# Editing a minibinder against a 4Fe-4S ferredoxin-type protein

The target was a 4Fe-4S ferredoxin-type domain-containing protein.

Target sequence: MGAYGLLIDYEFCTGCQSCEVACKEEHRIPVGQWGIHLLDDGPWECSDGKFNWNKIPVPTRLCDLCAERTAKGKQPSCVHHCLAGVMQYGPVEELARELAEKPNQVLFAPKPYRY

Starting binder sequence: GPPPPITIEIFLNERSEELFLEFLRDLRRELREQRPPGEPPPPQIIQYYPDLEPSEEEVEELAEQLREGLRAYISEEAVRRLIRRFRRMLRAAR

Modelled complex:
């Protein structure tokens, strides 16, 4: 049995915050906290003269990969509501293979206590 | 074949979360700035241990693992800076 995770294609993330809101509603997370939170990745000037400024949805300590939803065969709420479609949920082994296929992706593997 | 992903294992709680976000920004900056133009950063897998506290043995084991993974991609000076911050982050979880 393999661990599950979230693959984030942050090249195309718009920073719309739908994932943050959906997660808060699903898990009734209090004001000022997040189950998944947008990280400002920049801005900074890279050595090649280009600027890096991405928004990266980062699961926090409160993320359980939407265990209740996924046990019913549904996608995590953040994945379901991602307007840009940049989030994937699945087995880490499968996501890691996709991680190698294109740049500007990151794989998060929260380790839930109860699995 | 393609290079293996860099695996980063962290202990995440209320005390360490801000340092984790800070570390992640630093890691991503170093990986982007140190690589030749047009080359993507190496793939990253970030494994969480929520609400657990690392032993000192675990801190050193994970730091050495990360050092080995970063060595191929960034300067030794950058590796030392990142590893110092990484240890600080892990210890803050205690």
């Amino acid at each position: 049995m393999g661990a599950y995770g979230l693959l984030i294609d942050y090249e195309f993330c718009t920073g719309c915050q739908s994932c943050e809101v959906a997660c808060k509603e699903e898990h009734r997370i209090p004001v000022g906290q997040w189950g998944i939170h947008l990280l400002d990745d920049g801005p900074w000037e890279c050595s090649d003269g280009k600027f890096n400024w991405n928004k990266i949805p980062v699961p926090t300590r409160l993320c359980d990969l939407c265990a209740e939803r996924t046990a019913k065969g549904k996608q995590p709420s953040c994945v379901h509501h991602c307007l840009a479609g940049v989030m994937q949920y699945g087995p880490v082994e499968e996501l890691a293979r996709e991680l190698a296929e294109k740049p500007n992706q990151v794989l998060f593997a929260p380790k839930p206590y109860r699995y | 074949g393609p290079p293996p992903p860099i695996t980063i294992e962290i202990f995440l709680n209320e005390r360490s979360e801000e340092l984790f976000l800070e570390f992640l920004r630093d890691l991503r900056r170093e990986l982007r700035e140190q690589r030749p133009p047009g080359e993507p950063p190496p793939p990253q897998i970030i494994q969480y241990y929520p609400d657990l506290e690392p032993s000192e043995e675990e801190v050193e084991e994970l730091a050495e693992q990360l050092r080995e993974g970063l060595r191929a991609y960034i300067s030794e000076e950058a590796v030392r800076r990142l590893i110092r911050r990484f240890r600080r982050m892990l210890r803050a979880a205690r």

All structures and changes in binding described here were predicted by computation, and none was measured.

## 1. Mutant Q44V

Q44V was expected to be a much stronger binder than the starting design and became the incumbent. Gln44, in the binder's second strand, had paired with target Leu107 through its backbone. Valine kept that hydrogen bond and added side-chain contact with target Val106. A compact, β-branched residue plausibly suited both the strand and this nonpolar neighbor.

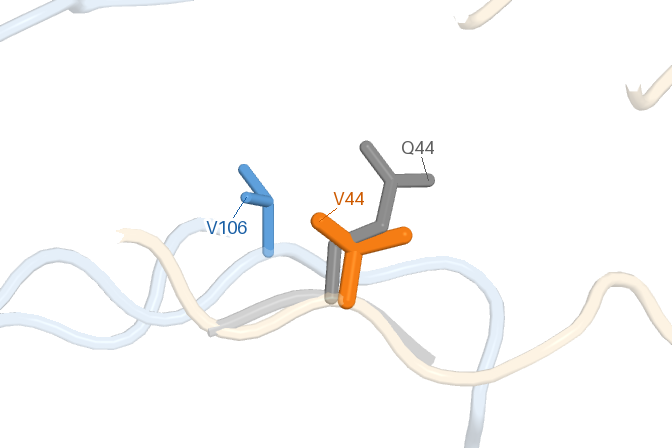
Q44V beside target Val106, with the old side chain gray, the new one orange and target residues blue. The close-ups each come from a single predicted structure, whose polar contacts are dashed; some don't hold up in repeat predictions, and the text doesn't count them.

## 2. Mutant V44M

The calculation disfavored V44M, so valine stayed. Methionine preserved both the backbone bond to target Leu107 and the contact with Val106. Its flexibility may have been a cost, but the local contacts did not explain the difference.

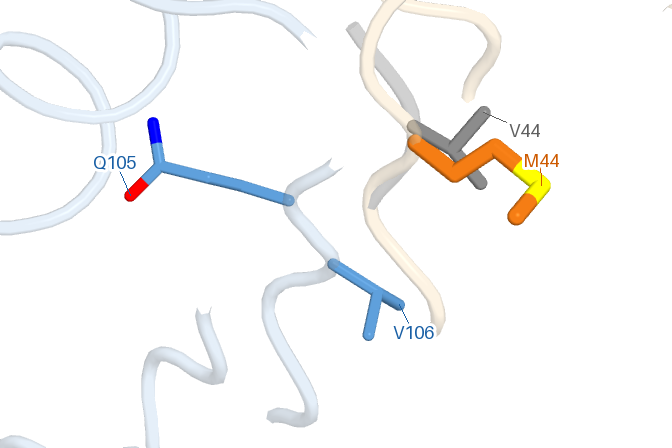
V44M with target Gln105 and Val106.

## 3. Mutant E17D/L21F/V44M

E17D/L21F/V44M was expected to reduce affinity and was dropped. In the binder's first helix, Asp17 formed a salt bridge with target Arg61 but lost glutamate's contact with Thr60 and hydrogen bond to the Arg61 backbone. Phe21 added target His37 to leucine's partners, Leu39 and Val58. Met44, already disfavored alone, obscured the effect of either helix edit.

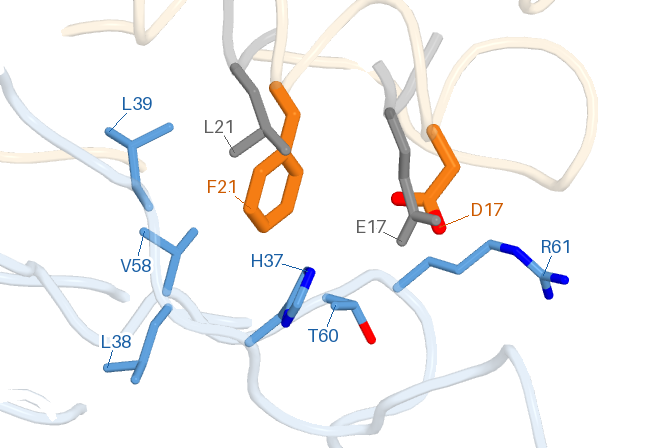
L21F and E17D near target His37, Leu39, Val58, Thr60 and Arg61.

## 4. Mutant F20V/P43Y/Y48E

F20V/P43Y/Y48E was strongly disfavored by the calculation and set aside. Binder Val20 lost phenylalanine's contacts with target Val58 and Phe108, and Tyr43 only grazed Leu99, where proline had rested. Glu48 gave up tyrosine's backbone pairing with target Ala109 and Lys111 and its contact with Pro110. A charge probably fitted this nonpolar site poorly, though any of the edits could have contributed.

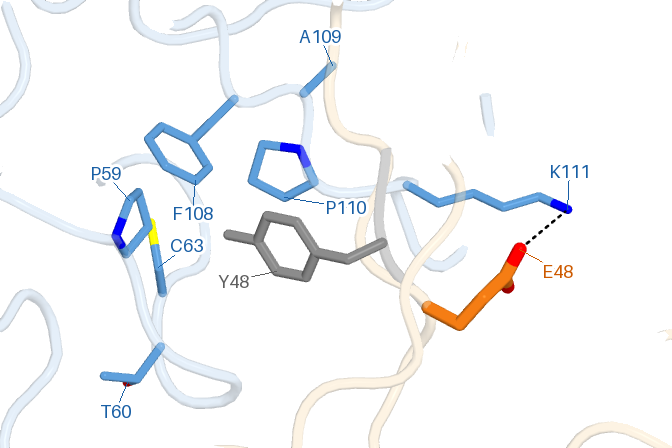
Y48E among target Pro59, Phe108, Ala109, Pro110 and Lys111.

## 5. Mutant R28G/R29K/P41L

A weaker binder was expected from R28G/R29K/P41L, and the incumbent stood. Binder Arg28 had lain against target Tyr10 and Ile56, salt-bridged Asp41 and hydrogen-bonded to Asn54. Glycine, which also tends to destabilize helices, kept almost none of this, a likely but unisolated cause. Binder Lys29 still touched target Trp44, while Leu41 traded contact with Pro103 and Asn104 for a backbone hydrogen bond to Asn104.

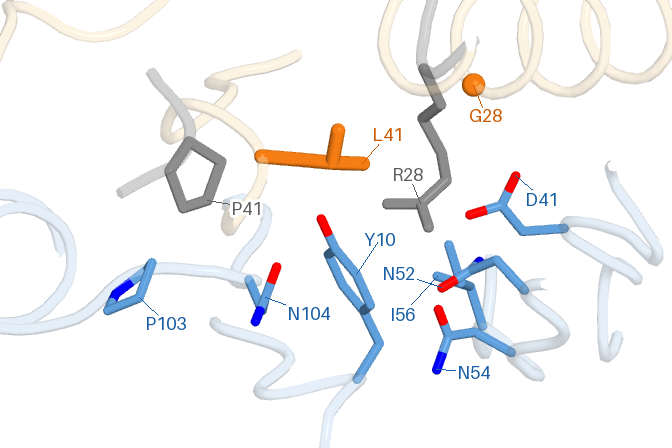
R28G and P41L with target Tyr10, Asp41, Asn54, Ile56, Pro103 and Asn104.

## 6. Mutant L24Y/V44Q/D51N

L24Y/V44Q/D51N was expected to enhance affinity and became the incumbent. Binder Tyr24 lay against target Leu39, as leucine had. In the loop after the second strand, Asn51 exchanged aspartate's salt bridge with target Arg61 for a hydrogen bond to that residue's backbone. Restoring Gln44 gave up the Val106 contact. Since valine had been favored over glutamine earlier, the gain probably came from Tyr24, Asn51 or both.

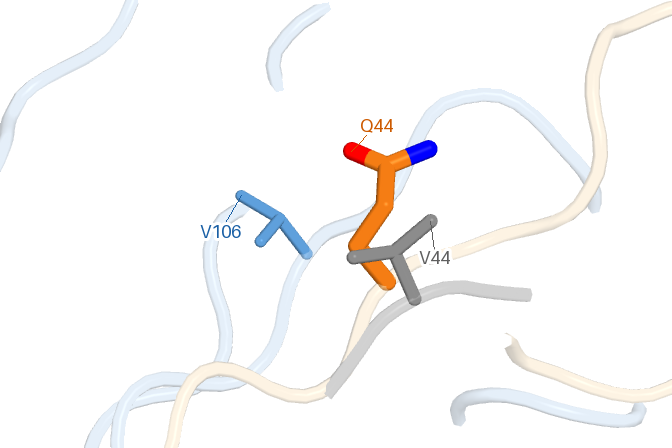
V44Q beside target Val106.

## 7. Mutant E14I/E33H/P50Q

The calculation disfavored E14I/E33H/P50Q, which was not kept. Binder Ile14 could not maintain glutamate's salt bridge with target Arg61. His33 lost the hydrogen bonds to target Ser47 and the contact with Trp44. Gln50 gained hydrogen bonds to the target backbone at Thr60, Arg61 and Cys63, but these apparently did not offset the combined losses.

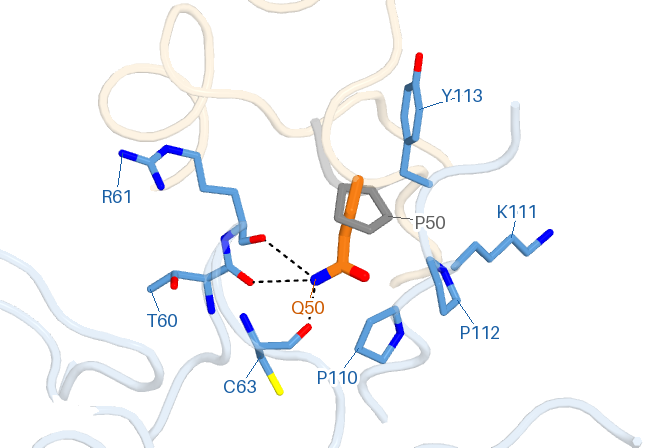
P50Q near target Thr60, Arg61, Cys63 and Pro110.

## 8. Mutant P50W

P50W was expected to be a weaker binder, so proline remained. Tryptophan extended the contact from target Arg61 to Cys63 and Pro110, while binder Glu14 lost its salt bridge to Arg61. Proline's rigidity at the end of the strand may have mattered more than extra contact, consistent with the Gln50 mutant.

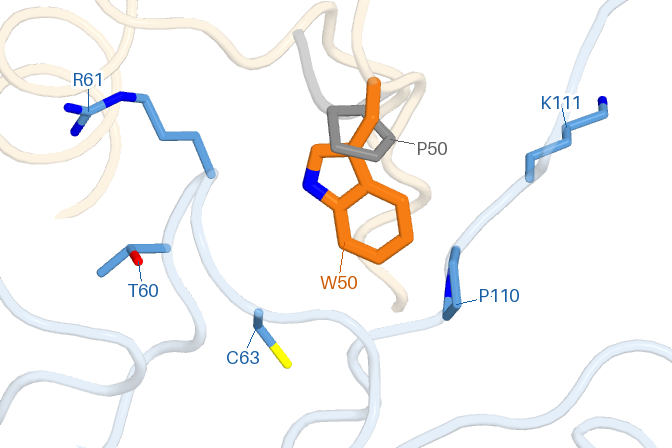
P50W near target Arg61, Cys63 and Pro110.

## 9. Mutant Y48M

Y48M left predicted affinity essentially unchanged, and the incumbent kept tyrosine. Methionine preserved the backbone pairing with target Ala109 and Lys111 and nestled among Pro59, Phe108 and Pro110. A long nonpolar side chain thus seemed able to replace the aromatic ring.

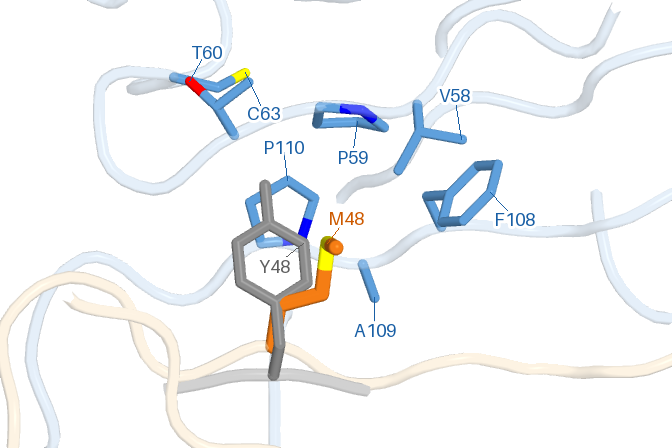
Y48M among target Pro59, Phe108, Ala109 and Pro110.

## 10. Mutant R29Q/N51Y/P54G

R29Q/N51Y/P54G was expected to reduce affinity and was discarded. Binder Gln29 still met target Trp44, but Tyr51 lost asparagine's hold on Arg61, including the hydrogen bond. Binder Pro54 had only brushed target Arg114, and glycine made no lasting contact. The lost bond or a looser loop could have been responsible.

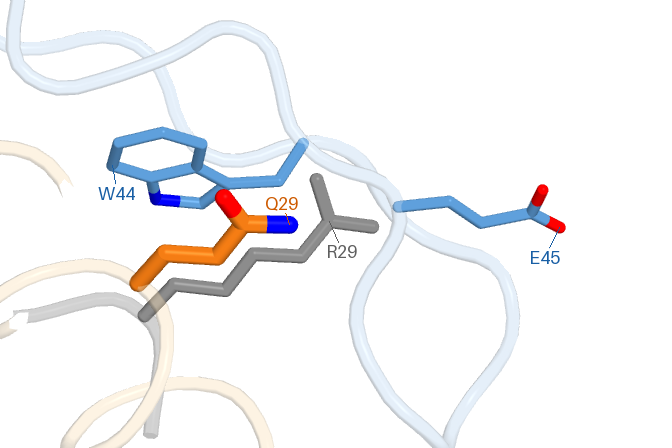
R29Q beside target Trp44 and Glu45.

## 11. Mutant E17D/Q47D/G69A

The calculation neither favored nor disfavored E17D/Q47D/G69A, and the incumbent stayed. Binder Asp17 kept the salt bridge and hydrogen bond to target Arg61 but no longer reached Thr60. Asp47 added a salt bridge to target Lys111, and position 69, in the binder's second helix, remained out of contact. The effects may have been small or may have cancelled.

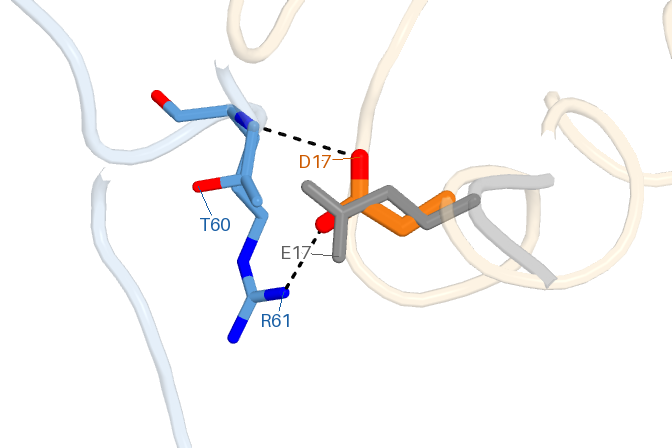
E17D with target Thr60 and Arg61.

## 12. Mutant I45F

No appreciable change in affinity was expected from I45F, which was not adopted. Phenylalanine retained isoleucine's contact with target Leu107 and exchanged Leu99 for Val92. This nonpolar patch apparently accommodated a larger side chain without rewarding it.

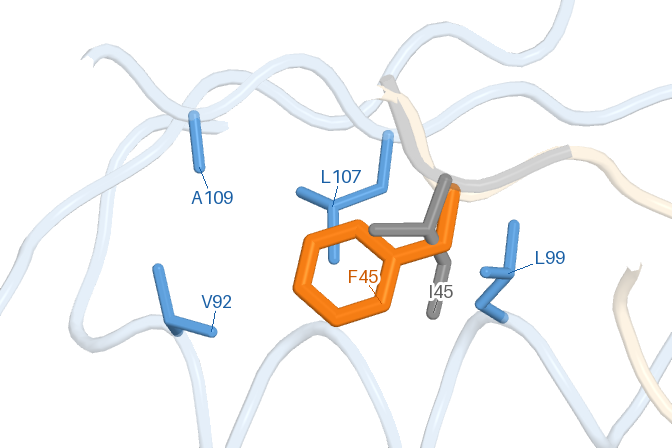
I45F among target Val92, Leu99, Leu107 and Ala109.

## 13. Mutant N13E/L21M/Y24I

N13E/L21M/Y24I was expected to be a much weaker binder and was dropped. Binder Glu13, like asparagine, scarcely met target Arg61. Met21 kept target Leu39 and Val58 and added His37, while Ile24 still touched Leu39. These similar contacts did not account for so large a decline. Tyrosine's bulk may have mattered, but no mutant tested that alone.

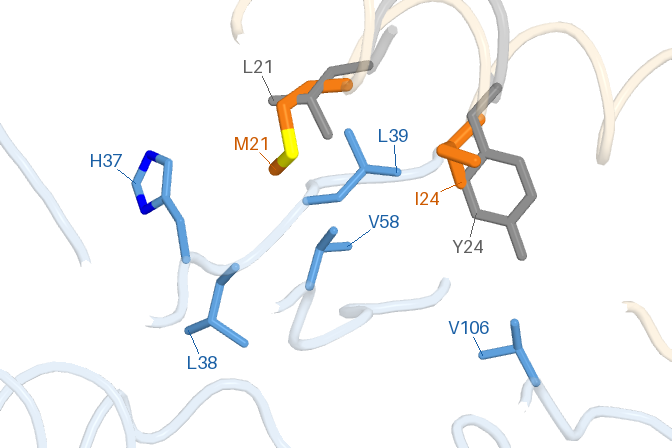
L21M and Y24I near target His37, Leu39 and Val58.

## 14. Mutant E17T/R28Y/Y48T

E17T/R28Y/Y48T was disfavored by the calculation, leaving the incumbent in place. Binder Thr17 touched target Thr60 but lost Arg61. Tyr28 stayed against target Tyr10 and Ile56 and hydrogen-bonded to Asn54, yet lacked arginine's salt bridge to Asp41. Thr48 kept the strand pairing without tyrosine's nonpolar contacts. Each edit removed a plausible source of binding.

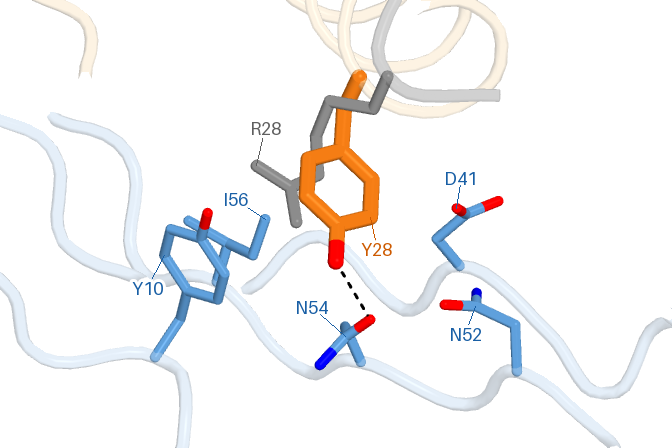
R28Y among target Tyr10, Asp41, Asn54 and Ile56.

## 15. Mutant I46L

I46L was expected to reduce affinity, so isoleucine was retained. Leucine preserved the backbone bonds to target Leu107 and Ala109 and the contact with Phe108, but lost Val106. Isoleucine's β-branch probably suited the strand better and let it span both target side chains.

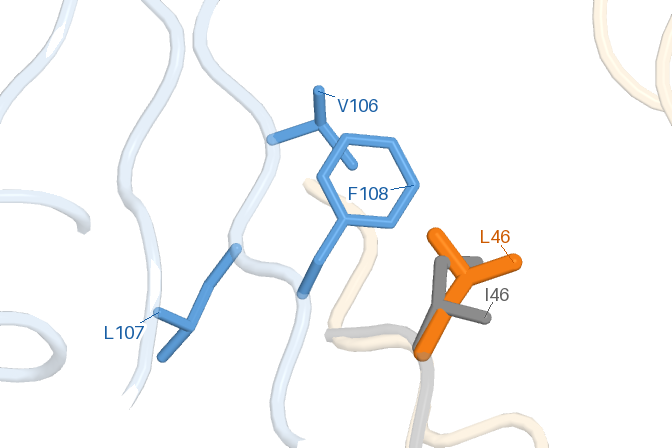
I46L with target Val106, Leu107 and Phe108.

## 16. Mutant E9D/F11L/I45L

A much weaker binder was expected from E9D/F11L/I45L, which was not carried forward. In the binder's first strand, Asp9 lost the salt bridge to target Lys111, and Leu11 lost phenylalanine's contact with Arg114. Leu45 kept target Leu107 but not Leu99. Shorter reach at positions 9 and 11 was a plausible cause, although the edits were not separated.

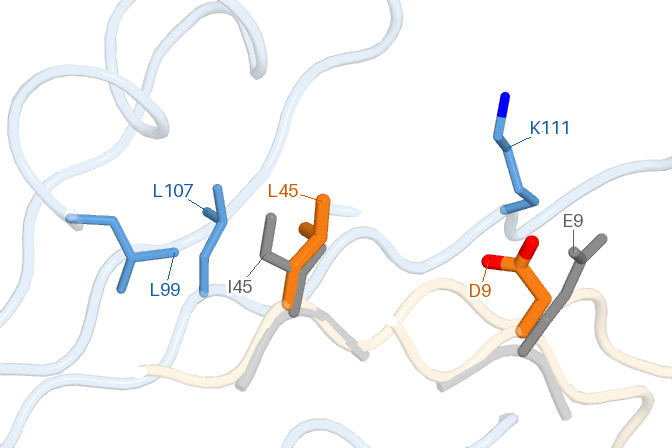
I45L and E9D with target Leu99, Leu107 and Lys111.

## The final design

The best design was mutant 6, which differed from the start only by L24Y/D51N because position 44 had returned to glutamine. It was expected to be a much stronger binder than the starting design, and its interface was predicted with confidence.

Final binder sequence: GPPPPITIEIFLNERSEELFLEFYRDLRRELREQRPPGEPPPPQIIQYYPNLEPSEEEVEELAEQLREGLRAYISEEAVRRLIRRFRRMLRAAR

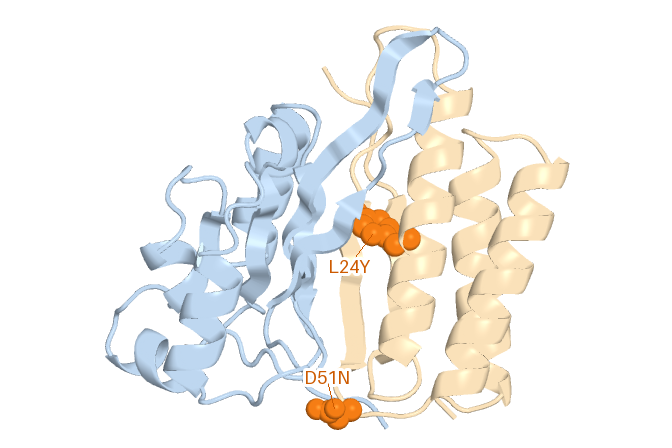
The final complex, with the target pale blue, the binder pale orange and side chains differing from the start as orange spheres.

## What the target wants

The predictions favored a binder strand whose residues 44, 46 and 48 paired with the backbone of target Leu107, Ala109 and Lys111. Isoleucine was preferred to leucine at 46, while 45 accepted isoleucine or phenylalanine and 48 accepted tyrosine or methionine. Valine was favored at 44 as a single edit, although the best design did without it. Proline was preferred at 50.

Along the binder's first helix, the favored design placed Leu21 and Tyr24 against target Leu39, Arg28 against Tyr10, Asp41 and Ile56, and Glu33 beside Ser47. Binder Glu14, Glu17 and Asn51 gathered around target Arg61, while Glu9 and Phe11 reached Lys111 and Arg114. These preferences rested on combined edits and were less certain individually.

The predictions argued against short or charged residues at binder position 48, removing the charge at 17 or 28, and shortening 9, 11 or 20, though these too were tested only in combination. Added contact alone was no reason to expect higher affinity, as Trp50 showed.